Researcher: The target is a phage gp6-like head-tail connector protein from Bacillota.

Target sequence: MLTIEEVKQYLHLDSDAEDDYLRILILLAGEMCENYTRLAMPDELPESYKQAMLVCIGYFFEQRDGTKNGVPSIFYTLLRPYRKAAF

Starting nanobody, numbered sequentially along the chain: EVQLQASGGGLVQAGGSLRLSCAASGSNFVVTSMAWYRQSPGKERELVAKSKGATTTYADSVKGRFTISNDAAKNTVDLQMNSLKPEDTAVYYCNAVVVLLGTPRFETDDVWGQGTQVTVSS

Co-folded model of the target and the binder:
Amino acid sequence: MLTIEEVKQYLHLDSDAEDDYLRILILLAGEMCENYTRLAMPDELPESYKQAMLVCIGYFFEQRDGTKNGVPSIFYTLLRPYRKAAF
Amino acid sequence: EVQLQASGGGLVQAGGSLRLSCAASGSNFVVTSMAWYRQSPGKERELVAKSKGATTTYADSVKGRFTISNDAAKNTVDLQMNSLKPEDTAVYYCNAVVVLLGTPRFETDDVWGQGTQVTVSS
Repeated sequence: MLTIEEVKQYLHLDSDAEDDYLRILILLAGEMCENYTRLAMPDELPESYKQAMLVCIGYFFEQRDGTKNGVPSIFYTLLRPYRKAAF
Repeated sequence: EVQLQASGGGLVQAGGSLRLSCAASGSNFVVTSMAWYRQSPGKERELVAKSKGATTTYADSVKGRFTISNDAAKNTVDLQMNSLKPEDTAVYYCNAVVVLLGTPRFETDDVWGQGTQVTVSS
């Protein structure tokens, strides 16, 4: 499970001011991970899975106007080992 | 600003197969689910298949014959339709639920494609 404290450490935040926003980003990152892997998030997150979520959250947190692409490609690379095949 | 483009419809004989494809495009969005709906003349639009996370959902009338497949890296969803019956004749619509990105707002939007005709002849 990715904690809000882990996210804050990754983003170098040291207050509670953005906590509600960060909770939304954690949920959104989880949905993106589950959509890509096509599997429910594991109860215990491997470190590479956790890193993929952090990359995703970092991108959303620092997003600029006009950006067209989604998350950085490393997100997909980190999650590929956990992906179920589809037809 | 998010648009869905569907393709793959057409005329096919009963027992045949078709594959529908739908792609989401635009800027600053995340797709949270994708689905196919269909509408026959004189009937309400009905869910055919939905993909969200680890979950896929199918209408009872298509279960075992249709397969929904998402590719989240490409923002696409396909519907493989096998063993088609005249009763499957309808306009098929793709649908996506998206989160619109932007500082500091996230809004959810329900986006629809233009529809594609599938006609199954006996």

Modeller: All the structures and outcomes we discuss are computed, not measured.

Researcher: What does A54M in the binder's CDR2 do?

Modeller: Predicted binding is much weaker. Ala54 rests against the target's loop residues Leu39 and Ala40, whereas the methionine variant has no reliable pose. The longer side chain may not fit there.

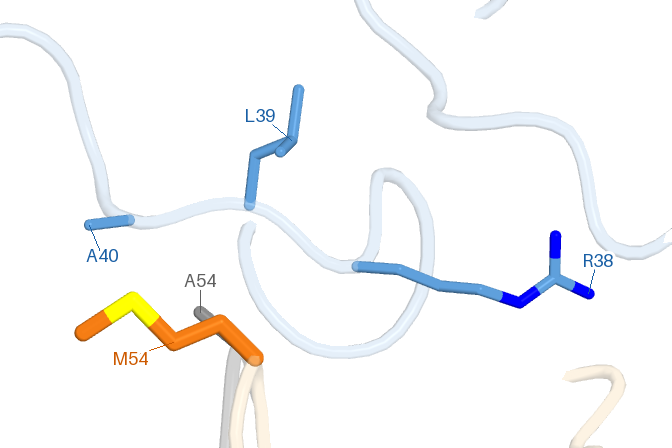
A54M beside target Arg38, Leu39 and Ala40, with the old side chain gray, the new one orange and target residues blue. In every panel, a dashed line is a polar contact in that particular model; the text goes by what most predictions agree on, which may be fewer bonds.

Researcher: And L101R, in CDR3?

Modeller: It is a far poorer predicted binder. Leu101 lies against the target's Phe60 and Gln63, and with arginine the complex becomes uncertain. A charged group probably suits that aromatic surface badly.

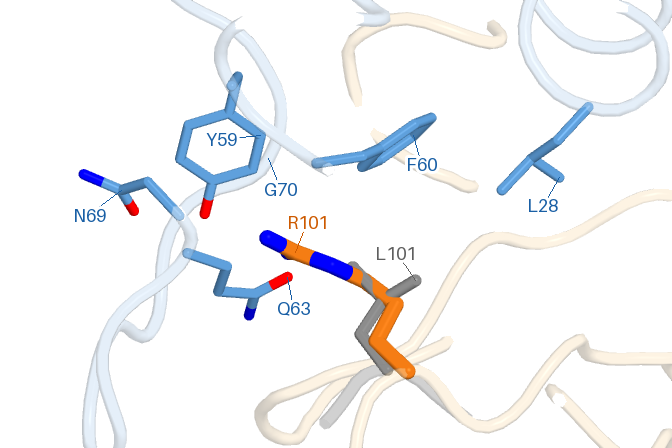
L101R overlaid on the parent pose, near target Phe60 and Gln63.

Researcher: How does G53N in CDR2 fare?

Modeller: The modelled interface deteriorates sharply. Gly53 hydrogen-bonds through its backbone to the target's helical Asn35, while asparagine yields no dependable placement. Such a close backbone approach may leave little room for a side chain.

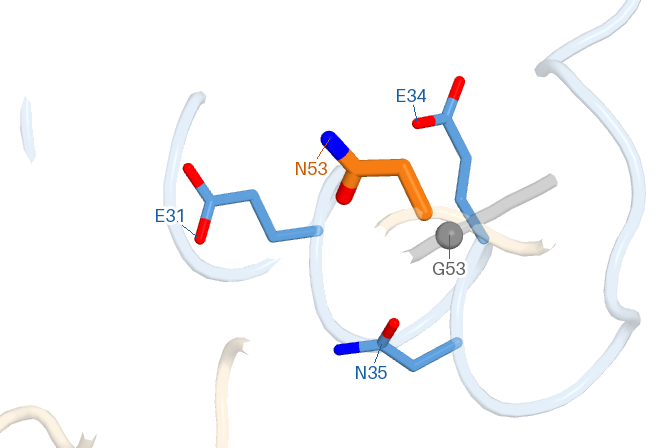
G53N overlaid on the parent pose, near target Glu31, Glu34 and Asn35.

Researcher: What about T32L/G53H?

Modeller: The pair is predicted to diminish binding greatly. Thr32 in CDR1 touches the target's Glu31 and, like Gly53, makes a backbone hydrogen bond to target Asn35. Enlarging both leaves no credible pose, perhaps through crowding, though their effects can't be separated here.

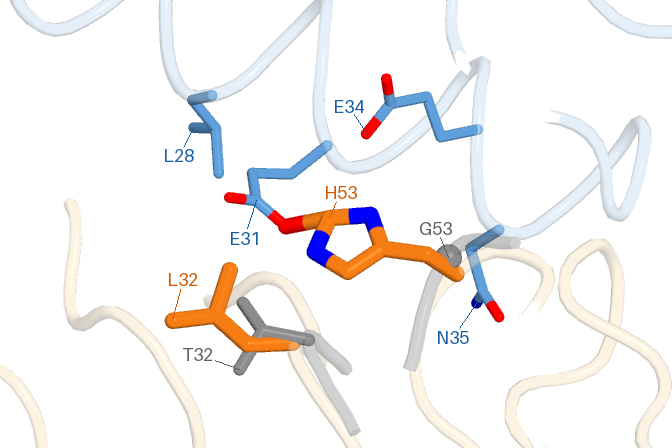
T32L/G53H near target Leu28, Glu31, Glu34 and Asn35.

Researcher: And T32F by itself?

Modeller: Predicted binding is weaker. Phenylalanine keeps threonine's contacts with target Glu31 and Asn35 and also reaches target Leu28. The binder's Lys52 even gains a salt bridge to Glu31, and its Gly53 a backbone hydrogen bond to the same residue. These additions don't explain the decline, although a large ring may sit awkwardly beside the acid.

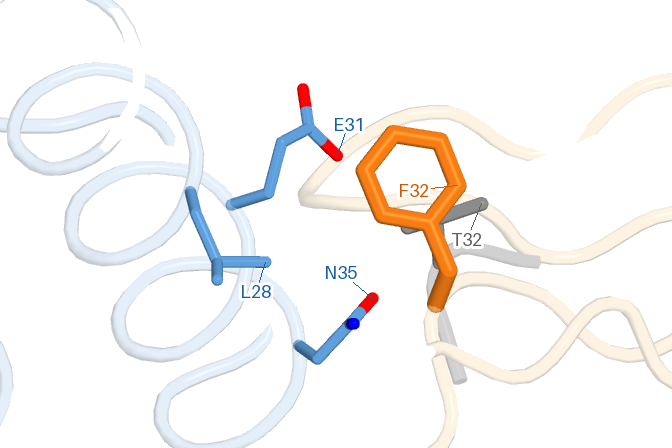
T32F near target Leu28, Glu31 and Asn35.

Researcher: What happens with G53E/P104M?

Modeller: The modelled interface deteriorates badly, with no trustworthy pose. Pro104 in CDR3 only grazes the target's Tyr21, while Gly53 bonds to target Asn35. Glutamate would bring bulk and negative charge near the target's Glu31 and Glu34, a plausible cause that this pair doesn't isolate.

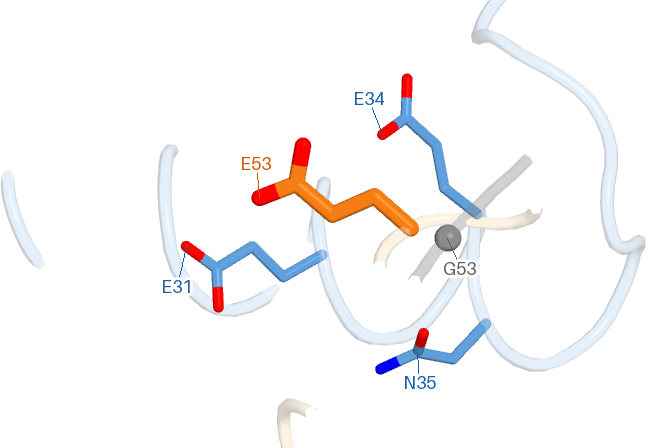
G53E overlaid on the parent pose, near target Glu31, Glu34 and Asn35.

Researcher: How about G53S/L101F?

Modeller: This is a poorer predicted binder. Ser53 retains the backbone bond to target Asn35 and adds a hydrogen bond and packing with target Glu34. Phe101 keeps leucine's partners, Phe60 and Gln63, and also meets target Leu28. Meanwhile, the binder's Ser27 loses touch with target Lys68. The pose tolerates a small side chain at 53 and an aromatic one at 101, but either could account for the decline.

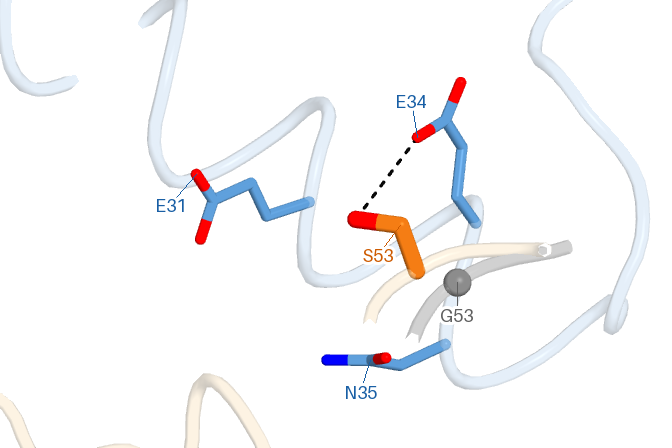
G53S near target Glu31, Glu34 and Asn35.

Researcher: What does L101S do?

Modeller: Predicted binding is far weaker, and the nanobody has no well-defined position. Small, polar serine presumably can't cover the target's Phe60 and Gln63 as leucine does. Together with arginine, it suggests that this site needs nonpolar bulk.

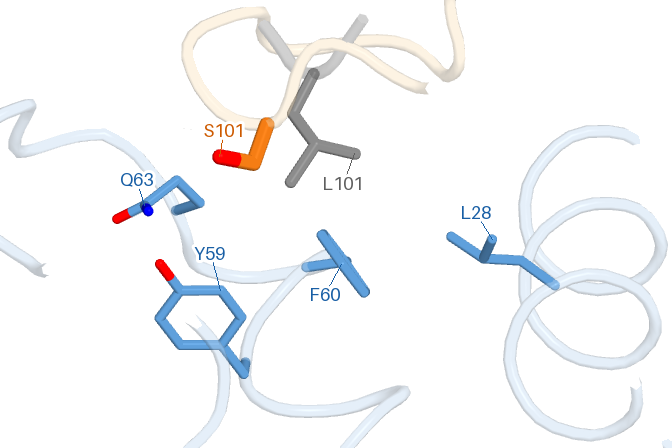
L101S near target Leu28, Tyr59, Phe60 and Gln63.

Researcher: And G53H on its own?

Modeller: It is predicted to diminish binding severely. Where glycine bonds to target Asn35, histidine gives no convincing complex, again suggesting a shortage of space. This swap is enough to unsettle the pose without T32L.

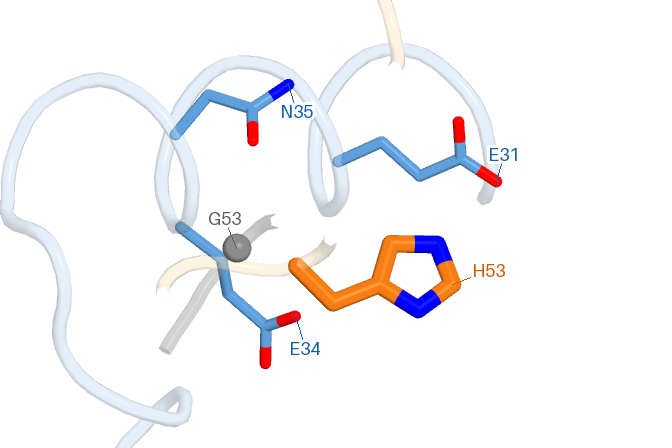
G53H overlaid on the parent pose, near target Glu31, Glu34 and Asn35.

Researcher: What about F106L in CDR3?

Modeller: Predicted binding is about the same, so the parent sequence stays. Phenylalanine touches the target's Tyr21 and Ile24, and leucine touches Tyr21 and Leu25. The binder's Ser27 also leaves target Lys68. This hydrophobic stretch of helix apparently doesn't require an aromatic partner.

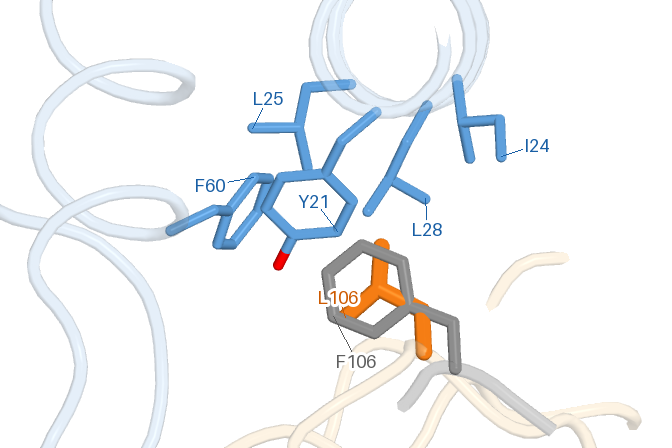
F106L near target Tyr21, Ile24, Leu25 and Leu28.

Researcher: How does V30T in CDR1 turn out?

Modeller: The modelled interface deteriorates. Valine nestles against the target's Leu28, Met32 and Phe60, and threonine keeps only the first two. The binder's Phe106 picks up target Leu28, while its Ser27 loses target Lys68. Threonine is close to valine in shape, so the likely cost is placing a hydroxyl in a nonpolar patch.

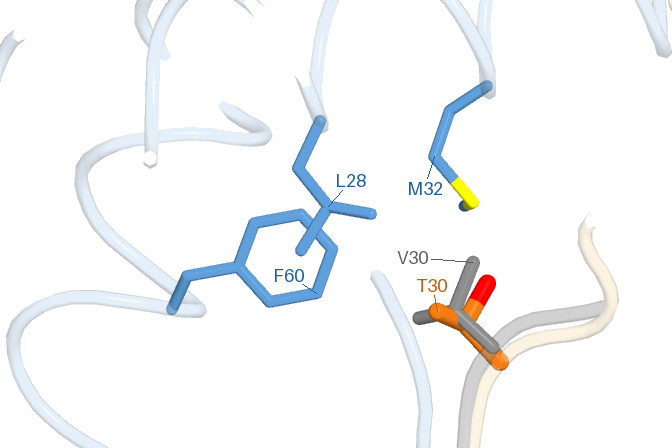
V30T near target Leu28, Met32 and Phe60.

Researcher: And D109A in CDR3?

Modeller: The modelled interface is essentially unchanged, and the swap isn't kept. Neither aspartate nor alanine makes a persistent target contact, so this charge seems to matter little.

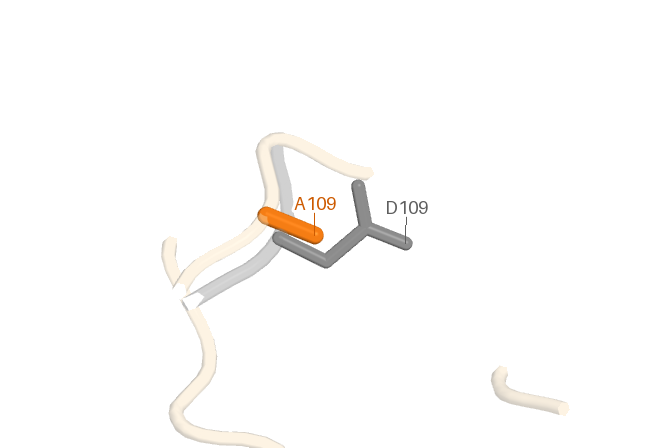
D109A, with no target residue close enough to draw.

Researcher: What comes of G53N/L101M?

Modeller: It is a much poorer predicted binder. No reliable pose replaces the one where Gly53 meets target Asn35 and Leu101 meets target Phe60 and Gln63. G53N alone has the same effect, so we learn little about methionine at 101.

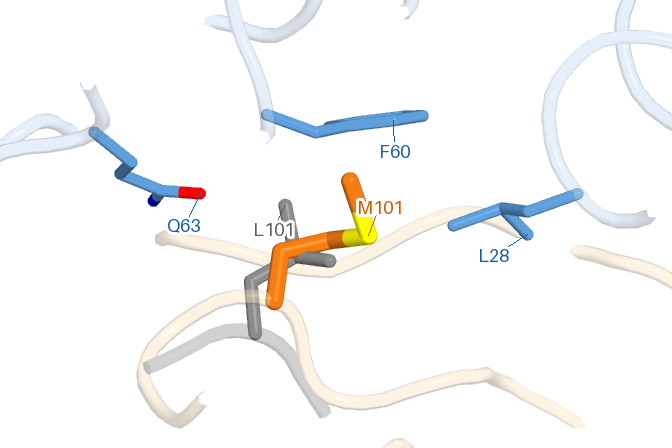
L101M overlaid on the parent pose, near target Leu28, Phe60 and Gln63.

Researcher: What about P104F?

Modeller: Predicted binding is weaker. Proline brushes the target's Tyr21, but phenylalanine finds no lasting partner. The binder's framework Ser69 also loses its hydrogen bond to the backbone of target Phe87. Proline's rigidity may help shape CDR3, with its removal shifting the nanobody.

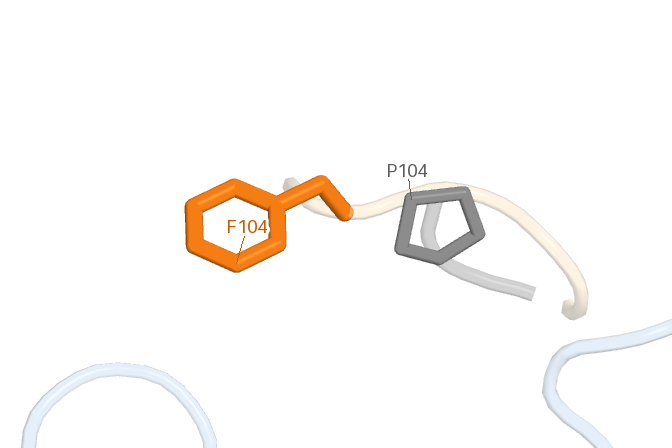
P104F, with no target residue close enough to draw.

Researcher: And S27F/G53F?

Modeller: The modelled interface deteriorates drastically. In the parent sequence, Ser27 of CDR1 touches target Lys68 and Gly53 bonds to target Asn35, but this variant can't be placed with confidence. Bulk at 53 is the likelier culprit given the earlier variants, leaving S27F unresolved.

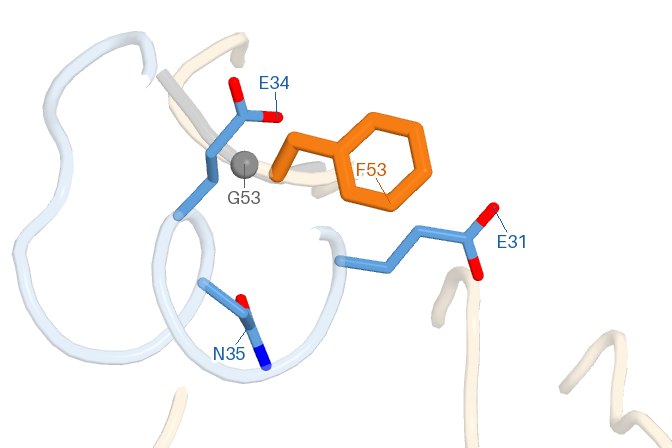
G53F near target Glu31, Glu34 and Asn35.

Researcher: How does F106W compare?

Modeller: Predicted binding hardly changes, and phenylalanine stays. Tryptophan keeps the target's Ile24 and trades Tyr21 for Leu28. As with leucine, a different hydrophobic side chain seems simply to use a different part of the same surface.

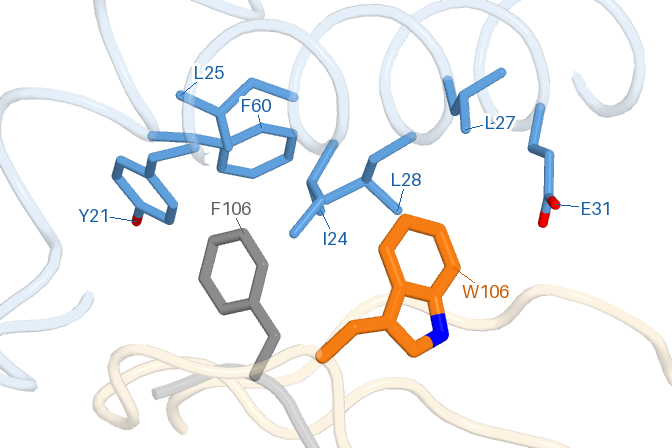
F106W near target Tyr21, Ile24, Leu25 and Leu28.

Researcher: What does S27W/T32S do?

Modeller: The modelled interface improves, and this variant becomes the parent sequence. Ser32 keeps the backbone bond to target Asn35 and hydrogen-bonds to target Glu31, which threonine only packs against. Trp27 gives up serine's contact with target Lys68 and just skims target Asn69. Elsewhere, the binder's Lys52 forms a salt bridge with target Glu31, its Phe106 gains target Leu28, and its Val30 loses target Phe60.

Dropping threonine's methyl group may let the hydroxyl reach the acid, but neither swap can be credited alone. The Lys52 bridge also appears with T32F, so it doesn't ensure a gain.

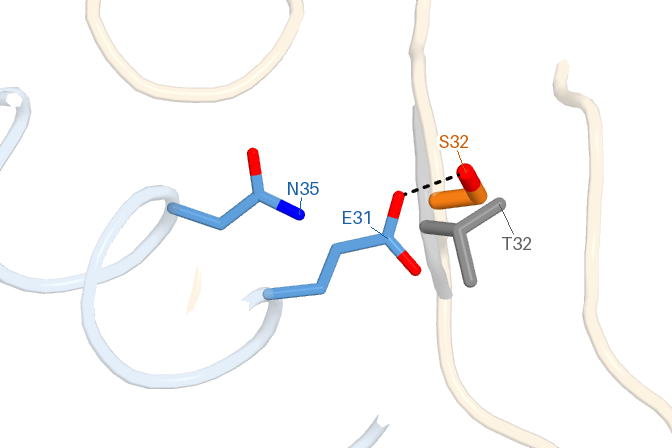
T32S near target Glu31 and Asn35.

Researcher: What about adding T108R in CDR3?

Modeller: It is predicted to boost binding, and it joins the parent sequence. Threonine has no stable target contact, whereas arginine forms a salt bridge with the target's Glu31, and the binder's Lys52 loses its own. Arginine's long reach and broad, positively charged tip may make it the better partner for that carboxylate.

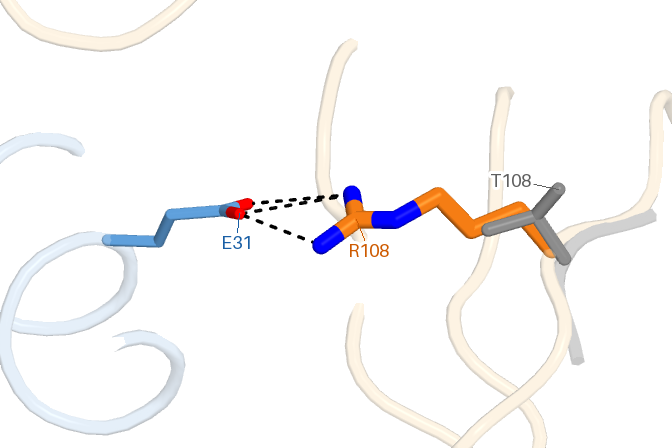
T108R near target Glu31.

Researcher: And S32Q on that background?

Modeller: Predicted binding is much weaker, so serine stays. Glutamine preserves both the hydrogen bond to target Glu31 and the backbone bond to target Asn35, and the binder's Val30 regains target Phe60. The contacts don't account for the drop. With T32F, it hints that position 32 prefers a small side chain.

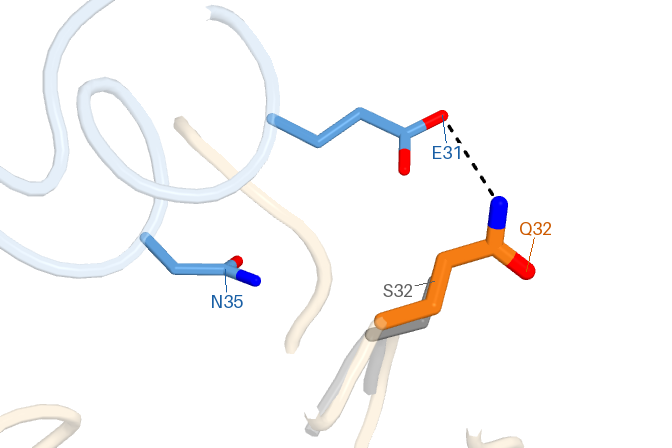
S32Q near target Glu31 and Asn35.

Researcher: Which design is best overall?

Modeller: The one carrying S27W/T32S/T108R. It is a far better predicted binder than the starting nanobody, and its modelled interface is confident.

Final sequence: EVQLQASGGGLVQAGGSLRLSCAASGWNFVVSSMAWYRQSPGKERELVAKSKGATTTYADSVKGRFTISNDAAKNTVDLQMNSLKPEDTAVYYCNAVVVLLGTPRFERDDVWGQGTQVTVSS

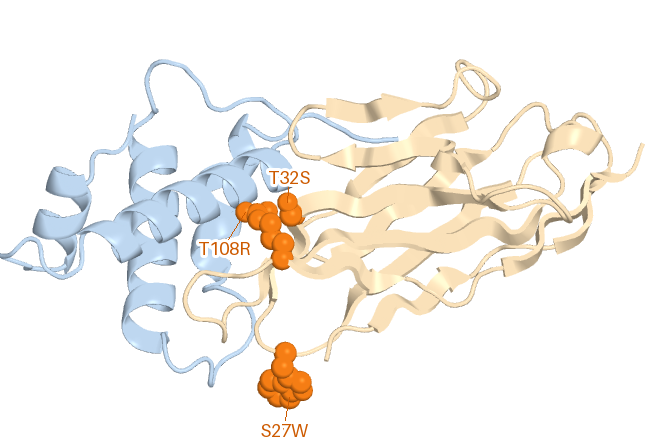
The whole final complex, with the target pale blue, the binder pale orange and side chains that differ from the start as orange spheres.

Researcher: What does this target want from a binder?

Modeller: The predictions favor close backbone contact with the target's Asn35, supplied by the binder's Val31, Ser32 and Gly53. They favor small residues in this region: serine at 32, glycine at 53, and alanine at 54 against target Leu39 and Ala40. The target's Glu31 is well served by a short hydrogen-bond donor at 32 and arginine at 108.

They also favor nonpolar side chains over the neighboring hydrophobic surface. The binder's Val30 covers target Leu28 and Met32, Val99 meets Leu28, and Leu101 meets Phe60. Binder position 106 faces target Tyr21, Ile24, Leu25 and Leu28, and accepts phenylalanine, leucine or tryptophan about equally. Trp27 rests on target Asn69 in the final model, though its own contribution is unknown.

The framework contributes contacts that no variant swaps out. The binder's Ser69 hydrogen-bonds to target Phe87, and its Asn70 to target Asn35 and Arg38. Its Asp71 pairs with target Arg83, while its Ala72 and Ala73 lie against target Tyr36.

The predictions argue against larger side chains at binder positions 32, 53 and 54, polar or charged ones at 30 and 101, and phenylalanine in place of Pro104, even where a swap adds contacts.